The starting design is a 125-residue nanobody directed at the sporulation transcriptional regulator SpoIIID from Eubacteriales, and it sits on the target mainly through its CDR3 loop. Every structure and binding effect described here is computed, not measured.

Target sequence: MEKHIHNRVLTICSYILETQATVRQAAGVFGISKSTVHKDLTDRLPSVNKELTCAVKLVLNYNKAECSSRGGKALRQKYIKQEA

Starting design: QVQLQESGGGLVQAGGSLRLSCAASGRTDDIKIMGWFRQAPGKEREFVAAIRWSDGSTKYVDSVKGRFTISRDNSKNTVYLEMNSLKPEDTAVYYCGAGVVSWLSSFSESMVQYWGQGTQVTVSS

Predicted structure:
């Protein structure tokens, strides 16, 4: 993964976890398309960190089989509260 | 842009102690976690310890728990690694790393956006 894409993926991830932003809001903030934000979070972020991917999916209300409902909820609560 | 500068490495006898420092300069406002990684000859770089900037929470690899302590100076954008009871197996280049995601339990090499150049630690028997 190119360095600038890696940095963008982590920065978008941080923004969503801190603010609970939607994909549309993040796209607006970062000046990129919604499909680019979606790809960054669903295709690229898993190669960086699986735990963060699950946390982001919970914030965005995605129903994905990759995250157990119990593990994903506990993960979201842990990380979101640490940011608050 | 962020620059990280490690210092404090050197040669020490087994059972000895060293203190590493990593000073961050430049655009440091977005840094949320700083930590240490190490790479022994012929091995992959491994996580050692990290500290979250906001609350001072820490994480360690199991092999260094009870021997190493990570800390920070809140006023200087500097983190320290106090290494006690050093073993020959601790011999490595130690790298400072910094990231912008504040999630300490998920902090790993892939989460690092800025690296220092490394400092050599050699533990002789």
């Amino acid at each position: 993964m190119e360095k600038h894409i890696h940095n963008r993926v982590l920065t978008i991830c941080s923004y969503i976890l801190e603010t609970q932003a939607t994909v549309r809001q993040a796209a607006g903030v970062f000046g990129i398309s919604k499909s680019t934000v979606h790809k960054d979070l669903t295709d690229r972020l898993p190669s960086v960190n699986k735990e963060l991917t699950c946390a982001v999916k919970l914030v965005l209300n995605y129903n994905k089989a990759e995250c157990s409902s119990r593990g994903g909820k506990a993960l979201r609560q842990k990380y979101i509260k640490q940011e608050a | 842009q962020v620059q990280l500068q490690e210092s404090g490495g050197g040669l020490v006898q087994a059972g000895g102690s060293l203190r590493l420092s990593c000073a961050a300069s430049g655009r440091t406002d977005d840094i949320k976690i700083m930590g240490w990684f190490r790479q022994a000859p012929g091995k992959e770089r491994e996580f050692v310890a990290a500290i979250r900037w906001s609350d001072g929470s820490t994480k360690y690899v199991d092999s260094v728990k009870g021997r190493f302590t990570i800390s920070r100076d809140n006023s200087k954008n500097t983190v320290y690694l106090e290494m006690n009871s050093l073993k020959p197996e601790d011999t490595a280049v130690y790298y400072c790393g910094a990231g912008v995601v504040s999630w300490l339990s998920s902090f790993s090499e892939s989460m690092v956006q800025y690296w220092g150049q490394g400092t050599q630690v050699t533990v002789s028997s």

Numbering runs sequentially along each chain, not by an antibody scheme. In CDR3, Val101 rests on target Leu10, Ser14 and Leu52, while Trp103 covers a broad patch including Leu17, Leu52 and Tyr79. Binder Ser102, Ser106 and Ser110 supply hydrogen bonds, Met111 lies against target Asn49 and Leu52, and Gln113 meets target Asn7. From CDR1, Lys32 forms a salt bridge with target Glu18. All mutations are in the binder, and each mutant is compared with the parent sequence, the best design up to that point.

The S110Y mutant is evaluated, and the predicted verdict is detrimental. Ser110 hydrogen-bonds through its backbone to target His6, and also donates or accepts a hydrogen bond at the backbone of target Val48, against which it nestles. With tyrosine, no reliable binding mode emerges, perhaps because the ring cannot fit where the small hydroxyl does.

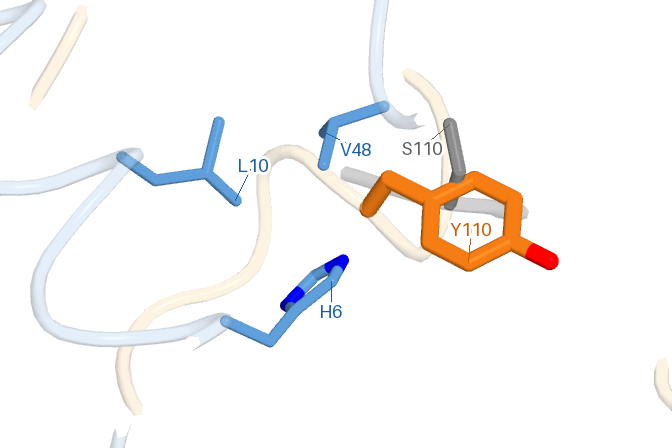
S110Y beside target His6, Leu10 and Val48, with the old side chain gray, the new one orange and target residues blue. Each close-up shows one of several predicted models, with close polar atoms joined by dashes; the text follows the consensus of the predictions, so the two can differ.

Should S102A+S110V be made, recognition of the target is expected to deteriorate. Both mutations remove a hydroxyl, one from a serine bonded to target Glu83 and the other from a serine bonded to the Val48 backbone. The mutant cannot be placed with confidence, and either loss could be responsible.

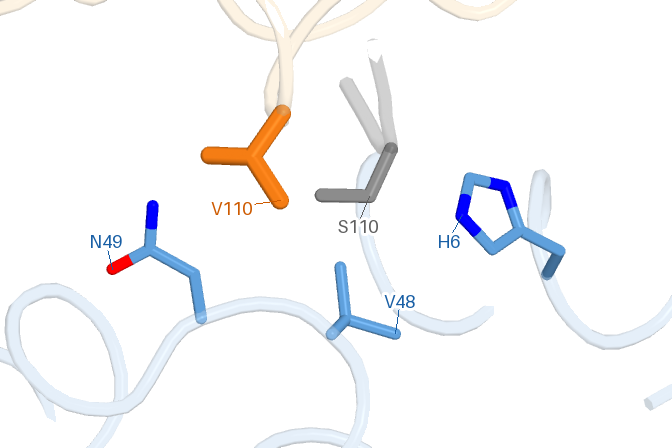
S110V with target His6, Val48 and Asn49.

S102K makes predicted binding weaker. Lysine might in principle pair with target Glu83, the hydrogen-bond partner of Ser102, yet the modelled complex becomes uncertain. A long, flexible side chain may be a poor substitute for this short polar contact.

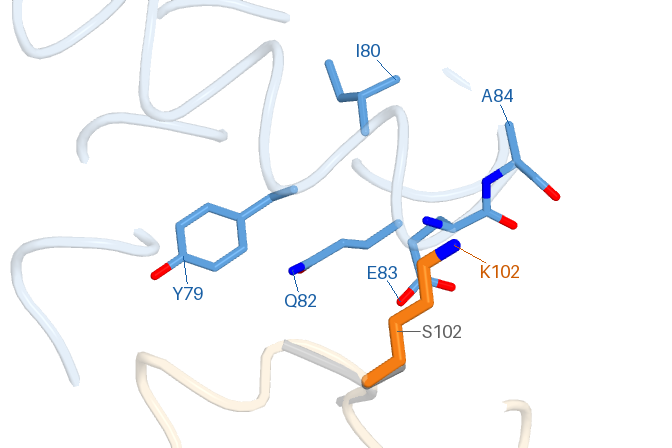
S102K overlaid on the parent's pose, near target Tyr79, Ile80 and Glu83.

For S105R+S110N, the computed verdict is inconsequential. Ser105 only grazes target Glu51 and Tyr79, and Arg105 likewise only brushes Glu83. Asn110 keeps the backbone hydrogen bond to target His6 but gives up the Val48 contacts, a loss that this combination appears to tolerate. The parent sequence is retained.

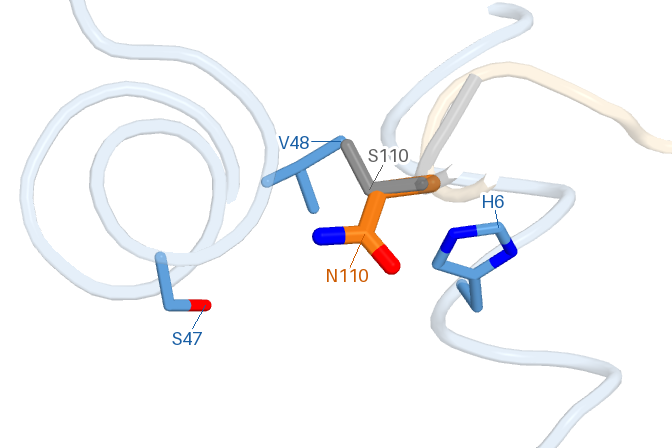
S110N with target His6, Ser47 and Val48.

With M111F+Q113L, recognition is predicted to deteriorate. A rigid ring replaces the pliable methionine lying on target Asn49 and Leu52, and an aliphatic group replaces the amide next to target Asn7. No dependable pose results, so neither mutation can be singled out.

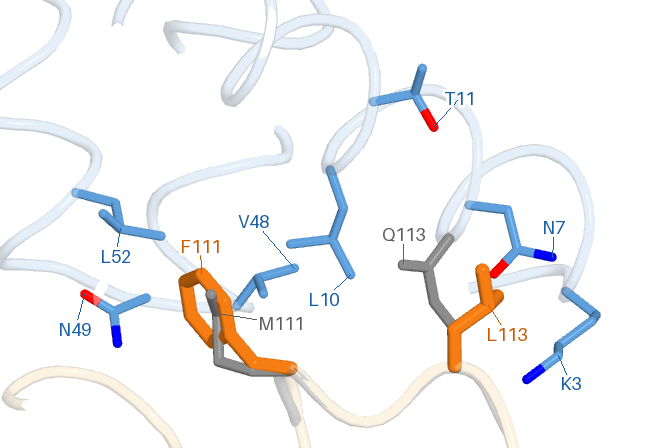
M111F+Q113L overlaid on the parent's pose, near target Asn7, Leu10, Asn49 and Leu52.

V100I+Q113Y makes modelled binding stronger. Val100 scarcely reaches target Thr11 and Ser14, whereas Ile100 packs against Leu10 and Ser14 and makes a backbone hydrogen bond to Ser14. Tyr113 keeps the contact with target Asn7, extends to Leu10 and hydrogen-bonds to Thr11. Both larger side chains plausibly cover this helix face better, though their contributions cannot be separated. This mutant becomes the parent sequence.

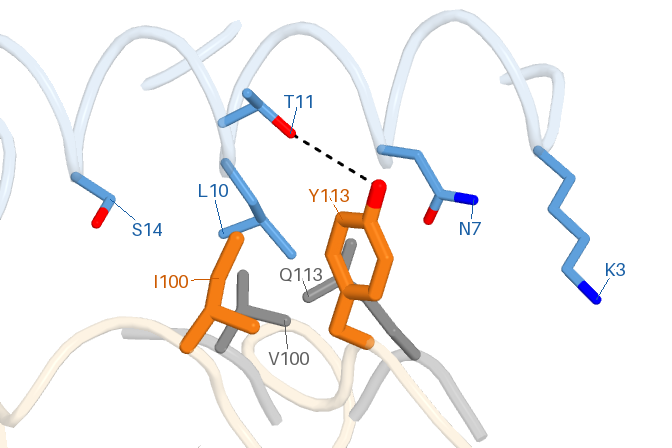
V100I+Q113Y against target Asn7, Leu10, Thr11 and Ser14.

The predicted verdict on S110P+Y113N is strongly detrimental. Proline removes the hydroxyl and backbone NH from the position bonded to target His6 and Val48, and constrains the loop. Asparagine removes the ring lying over target Asn7 and Leu10. Either could explain why no clear pose is found.

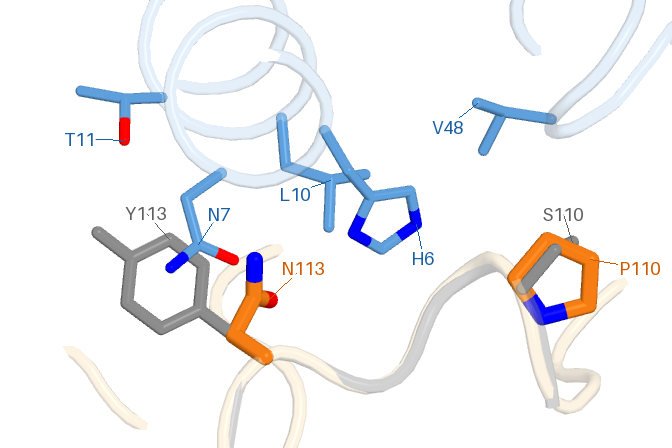
S110P+Y113N overlaid on the parent's pose, near target His6, Asn7, Leu10 and Val48.

Should S106E be made, recognition is expected to deteriorate sharply. In the current parent, Ser106 hydrogen-bonds to target Asn49 and Glu51, with a further bond from its backbone to Asn49. The mutant has no convincing placement. Glutamate is probably too long for this network, and it would also bring a negative charge close to Glu51.

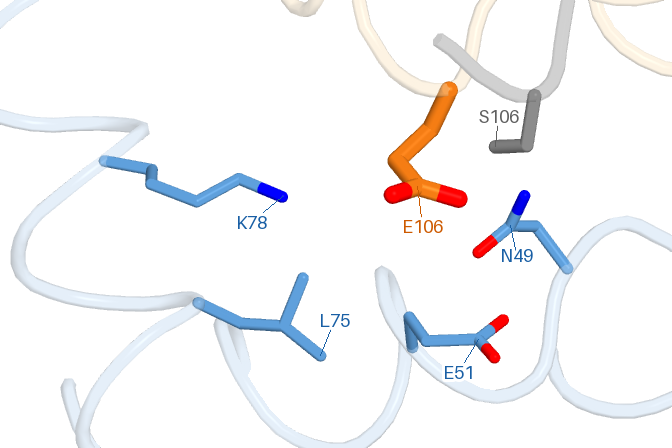
S106E with target Asn49, Glu51, Leu75 and Lys78.

L104F+Y113K makes predicted binding much weaker. Leu104 has no consistent target contact, whereas Tyr113 engages target Asn7, Leu10 and Thr11. The pose becomes unreliable. Exchanging a flat ring for a charged chain beside Leu10 is a plausible cause, but an effect of Phe104 on the loop cannot be excluded.

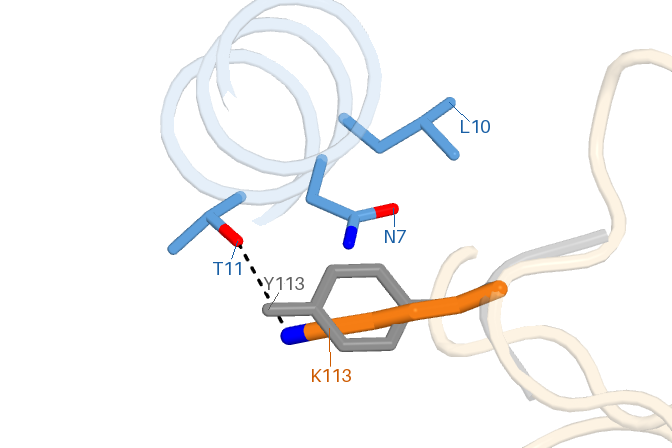
Y113K with target Asn7, Leu10 and Thr11.

V112Y+Y113L receives a strongly detrimental computed verdict. Val112 only skims target His6 and Leu10, so tyrosine adds bulk at the margin of the interface, while Leu113 gives up both the ring and the hydroxyl bonded to target Thr11. No trustworthy complex is obtained, suggesting that an aromatic residue next door does not stand in for one at 113.

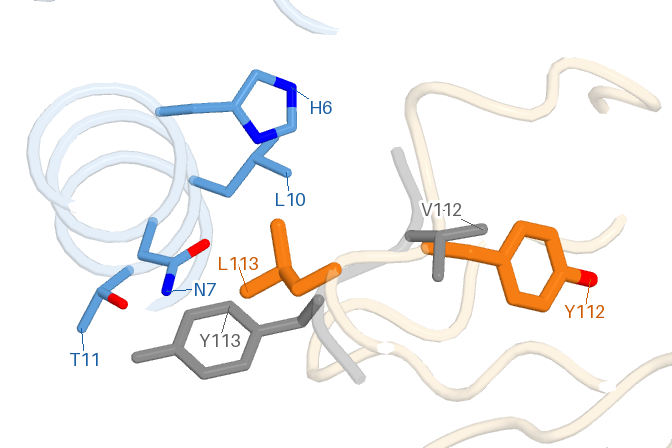
V112Y+Y113L with target His6, Asn7, Leu10 and Thr11.

If S110D is introduced, recognition is predicted to deteriorate markedly, and the binder no longer settles into a defined pose. Aspartate is compact, but unlike serine it cannot donate a side-chain hydrogen bond to a backbone carbonyl such as that of target Val48. Since the neutral Asn110 is tolerated in S105R+S110N, a negative charge against this nonpolar residue may be the greater problem.

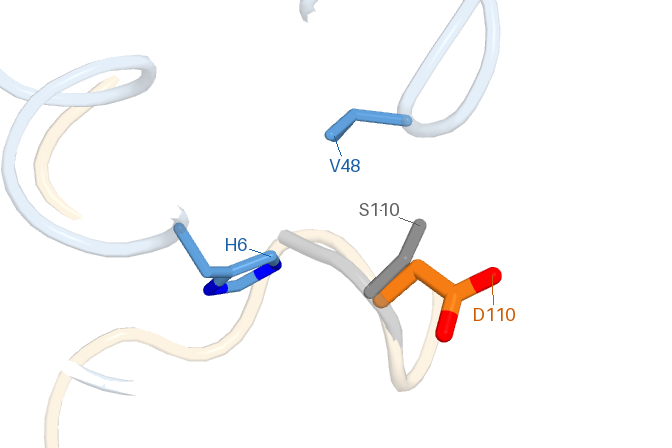
S110D with target His6 and Val48.

V101L+Y113F makes computed binding stronger. Leu101 touches target Ser14 and Leu52, as Val101 does in the parent, and Phe113 stays on target Asn7 and Leu10 while losing the hydrogen bond to Thr11. The Ile100 backbone bond to target Ser14 and one Ser106 bond to target Asn49 also disappear. The contacts therefore do not explain the gain, although better burial of nonpolar surface is possible. Both mutations enter the parent sequence.

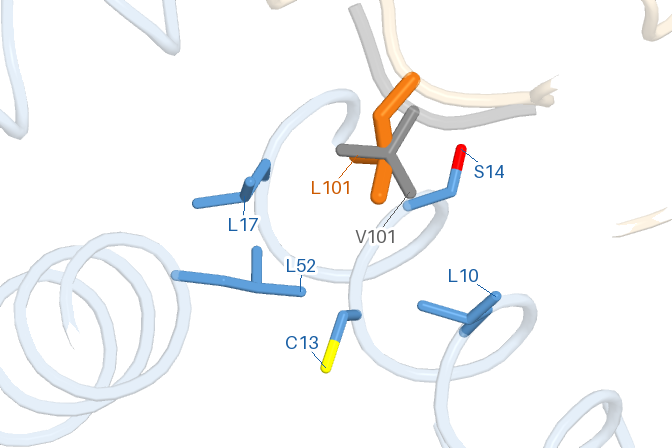
V101L among target Leu10, Cys13, Ser14, Leu17 and Leu52.

For W103L+S110F, the predicted verdict is strongly detrimental. Leucine replaces the indole that spans target Leu17, Glu51, Leu52, Ala55 and Tyr79, and phenylalanine replaces the serine at target His6 and Val48. The binding mode is left unresolved. The result of S110Y alone makes the ring at 110 a suspect, so this mutant says little about Leu103.

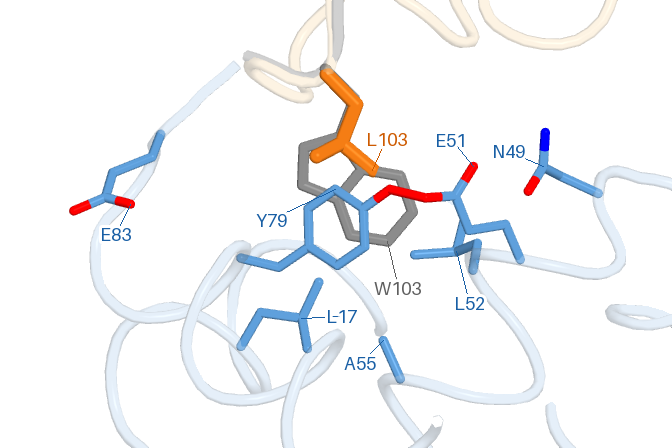
W103L overlaid on the parent's pose, near target Leu17, Glu51, Leu52, Ala55 and Tyr79.

Should W103I be made, recognition is expected to improve. Ile103 keeps target Glu51 and Leu52, releases Leu17, Ala55 and Tyr79, and picks up Leu75. Nearby, binder Leu101 gains target Leu10 and Cys13, and the Ser102 backbone gains a hydrogen bond to target Tyr79. Removing the bulky indole seems to let the loop seat more closely. The mutation is carried into the parent sequence.

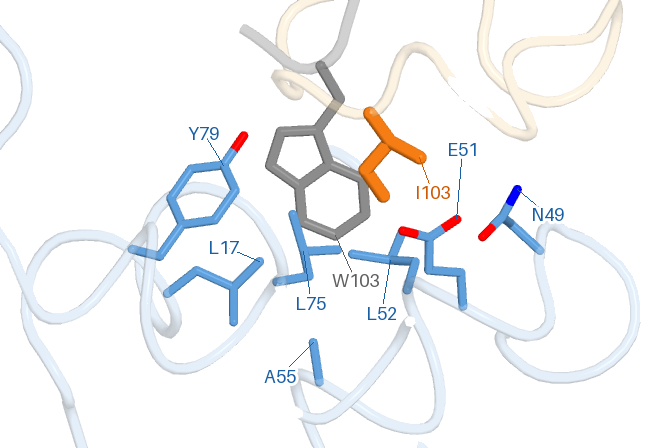
W103I with target Leu17, Glu51, Leu52, Leu75 and Tyr79.

I103V+S105P makes modelled binding much weaker. The shorter Val103 still reaches target Leu52 and Leu75 but not Glu51. Ser105, which now hydrogen-bonds to Glu51, gives way to a proline with no lasting target contact. Both mutations thus withdraw from the same glutamate, and proline may also distort the loop, but their shares in the loss are unknown.

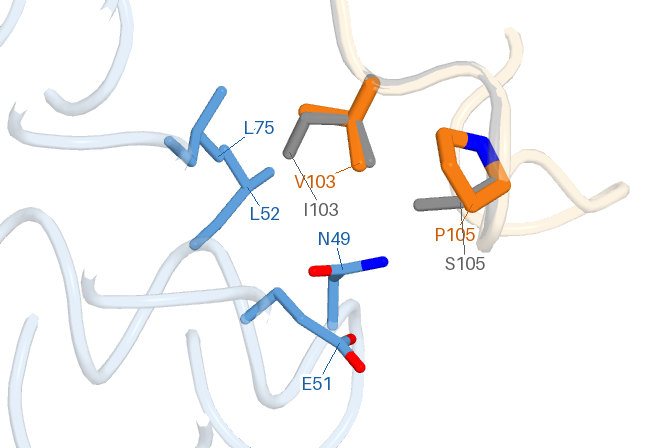
I103V+S105P with target Asn49, Glu51, Leu52 and Leu75.

The computed verdict on I100T+S110N is strongly detrimental, with no well-defined pose. Threonine puts a smaller, polar group where Ile100 rests on target Leu10, and asparagine replaces the serine bonded to the target Val48 backbone. The earlier tolerance of Asn110 points toward Thr100 as the cause, but that observation comes from a different parent and a different accompanying mutation.

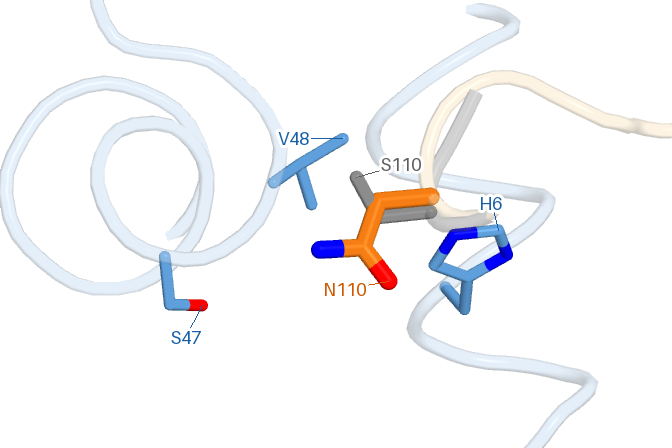
S110N beside target His6, Ser47 and Val48.

With S106K, recognition is predicted to deteriorate severely. Ser106 hydrogen-bonds to target Asn49 and Glu51, and although lysine complements the charge of Glu51, the mutant cannot be positioned reliably. Because glutamate also fares poorly here, the site appears to depend on the short reach of the serine hydroxyl more than on charge.

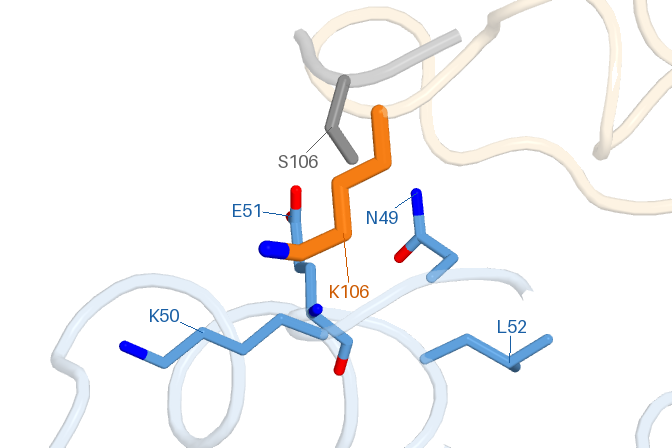
S106K overlaid on the parent's pose, near target Asn49, Lys50, Glu51 and Leu52.

The best design overall carries V100I+V101L+W103I+Q113F relative to the start. It is predicted to bind far better than the starting design, and its interface is modelled with confidence.

Final design: QVQLQESGGGLVQAGGSLRLSCAASGRTDDIKIMGWFRQAPGKEREFVAAIRWSDGSTKYVDSVKGRFTISRDNSKNTVYLEMNSLKPEDTAVYYCGAGILSILSSFSESMVFYWGQGTQVTVSS

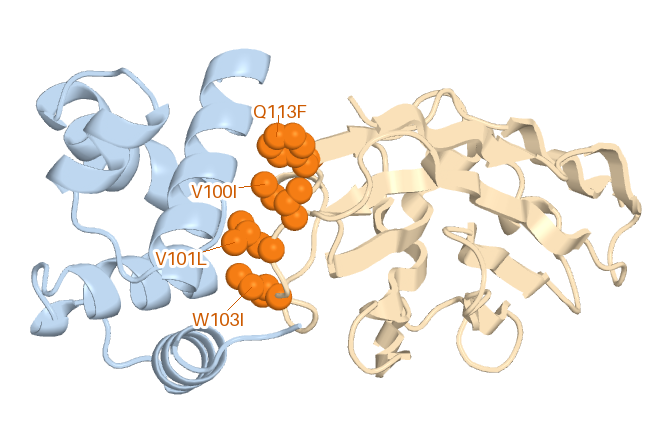
The whole final complex, with the target pale blue, the binder pale orange and side chains that differ from the start shown as orange spheres.

The predictions favor a CDR3 that lays well-fitted nonpolar side chains across the target's helices. Binder Ile100, Leu101 and Phe113 converge on target Leu10, while Leu101, Ile103 and Met111 surround target Leu52. Position 103 does better with isoleucine, which reaches target Leu75, than with the larger tryptophan. Position 113 appears to suit an aromatic ring, whose hydroxyl is dispensable, although every mutation there is accompanied by another.

Around this core, the predictions favor small polar residues: Ser110 at target His6 and Val48, Ser106 at Asn49 and Glu51, Ser105 at Glu51, and Ser102, whose backbone bonds to Tyr79. Binder Lys32 retains its salt bridge with target Glu18, while Arg52 in CDR2 lies near the like charge of target Lys78, a possible liability that remains untested. The clearest things to avoid are long charged side chains at 106, lysine at 102, and tyrosine or aspartate at 110. Prolines at 105 or 110 and smaller side chains at 100 or 113 are also disfavored, though only on the evidence of double mutants.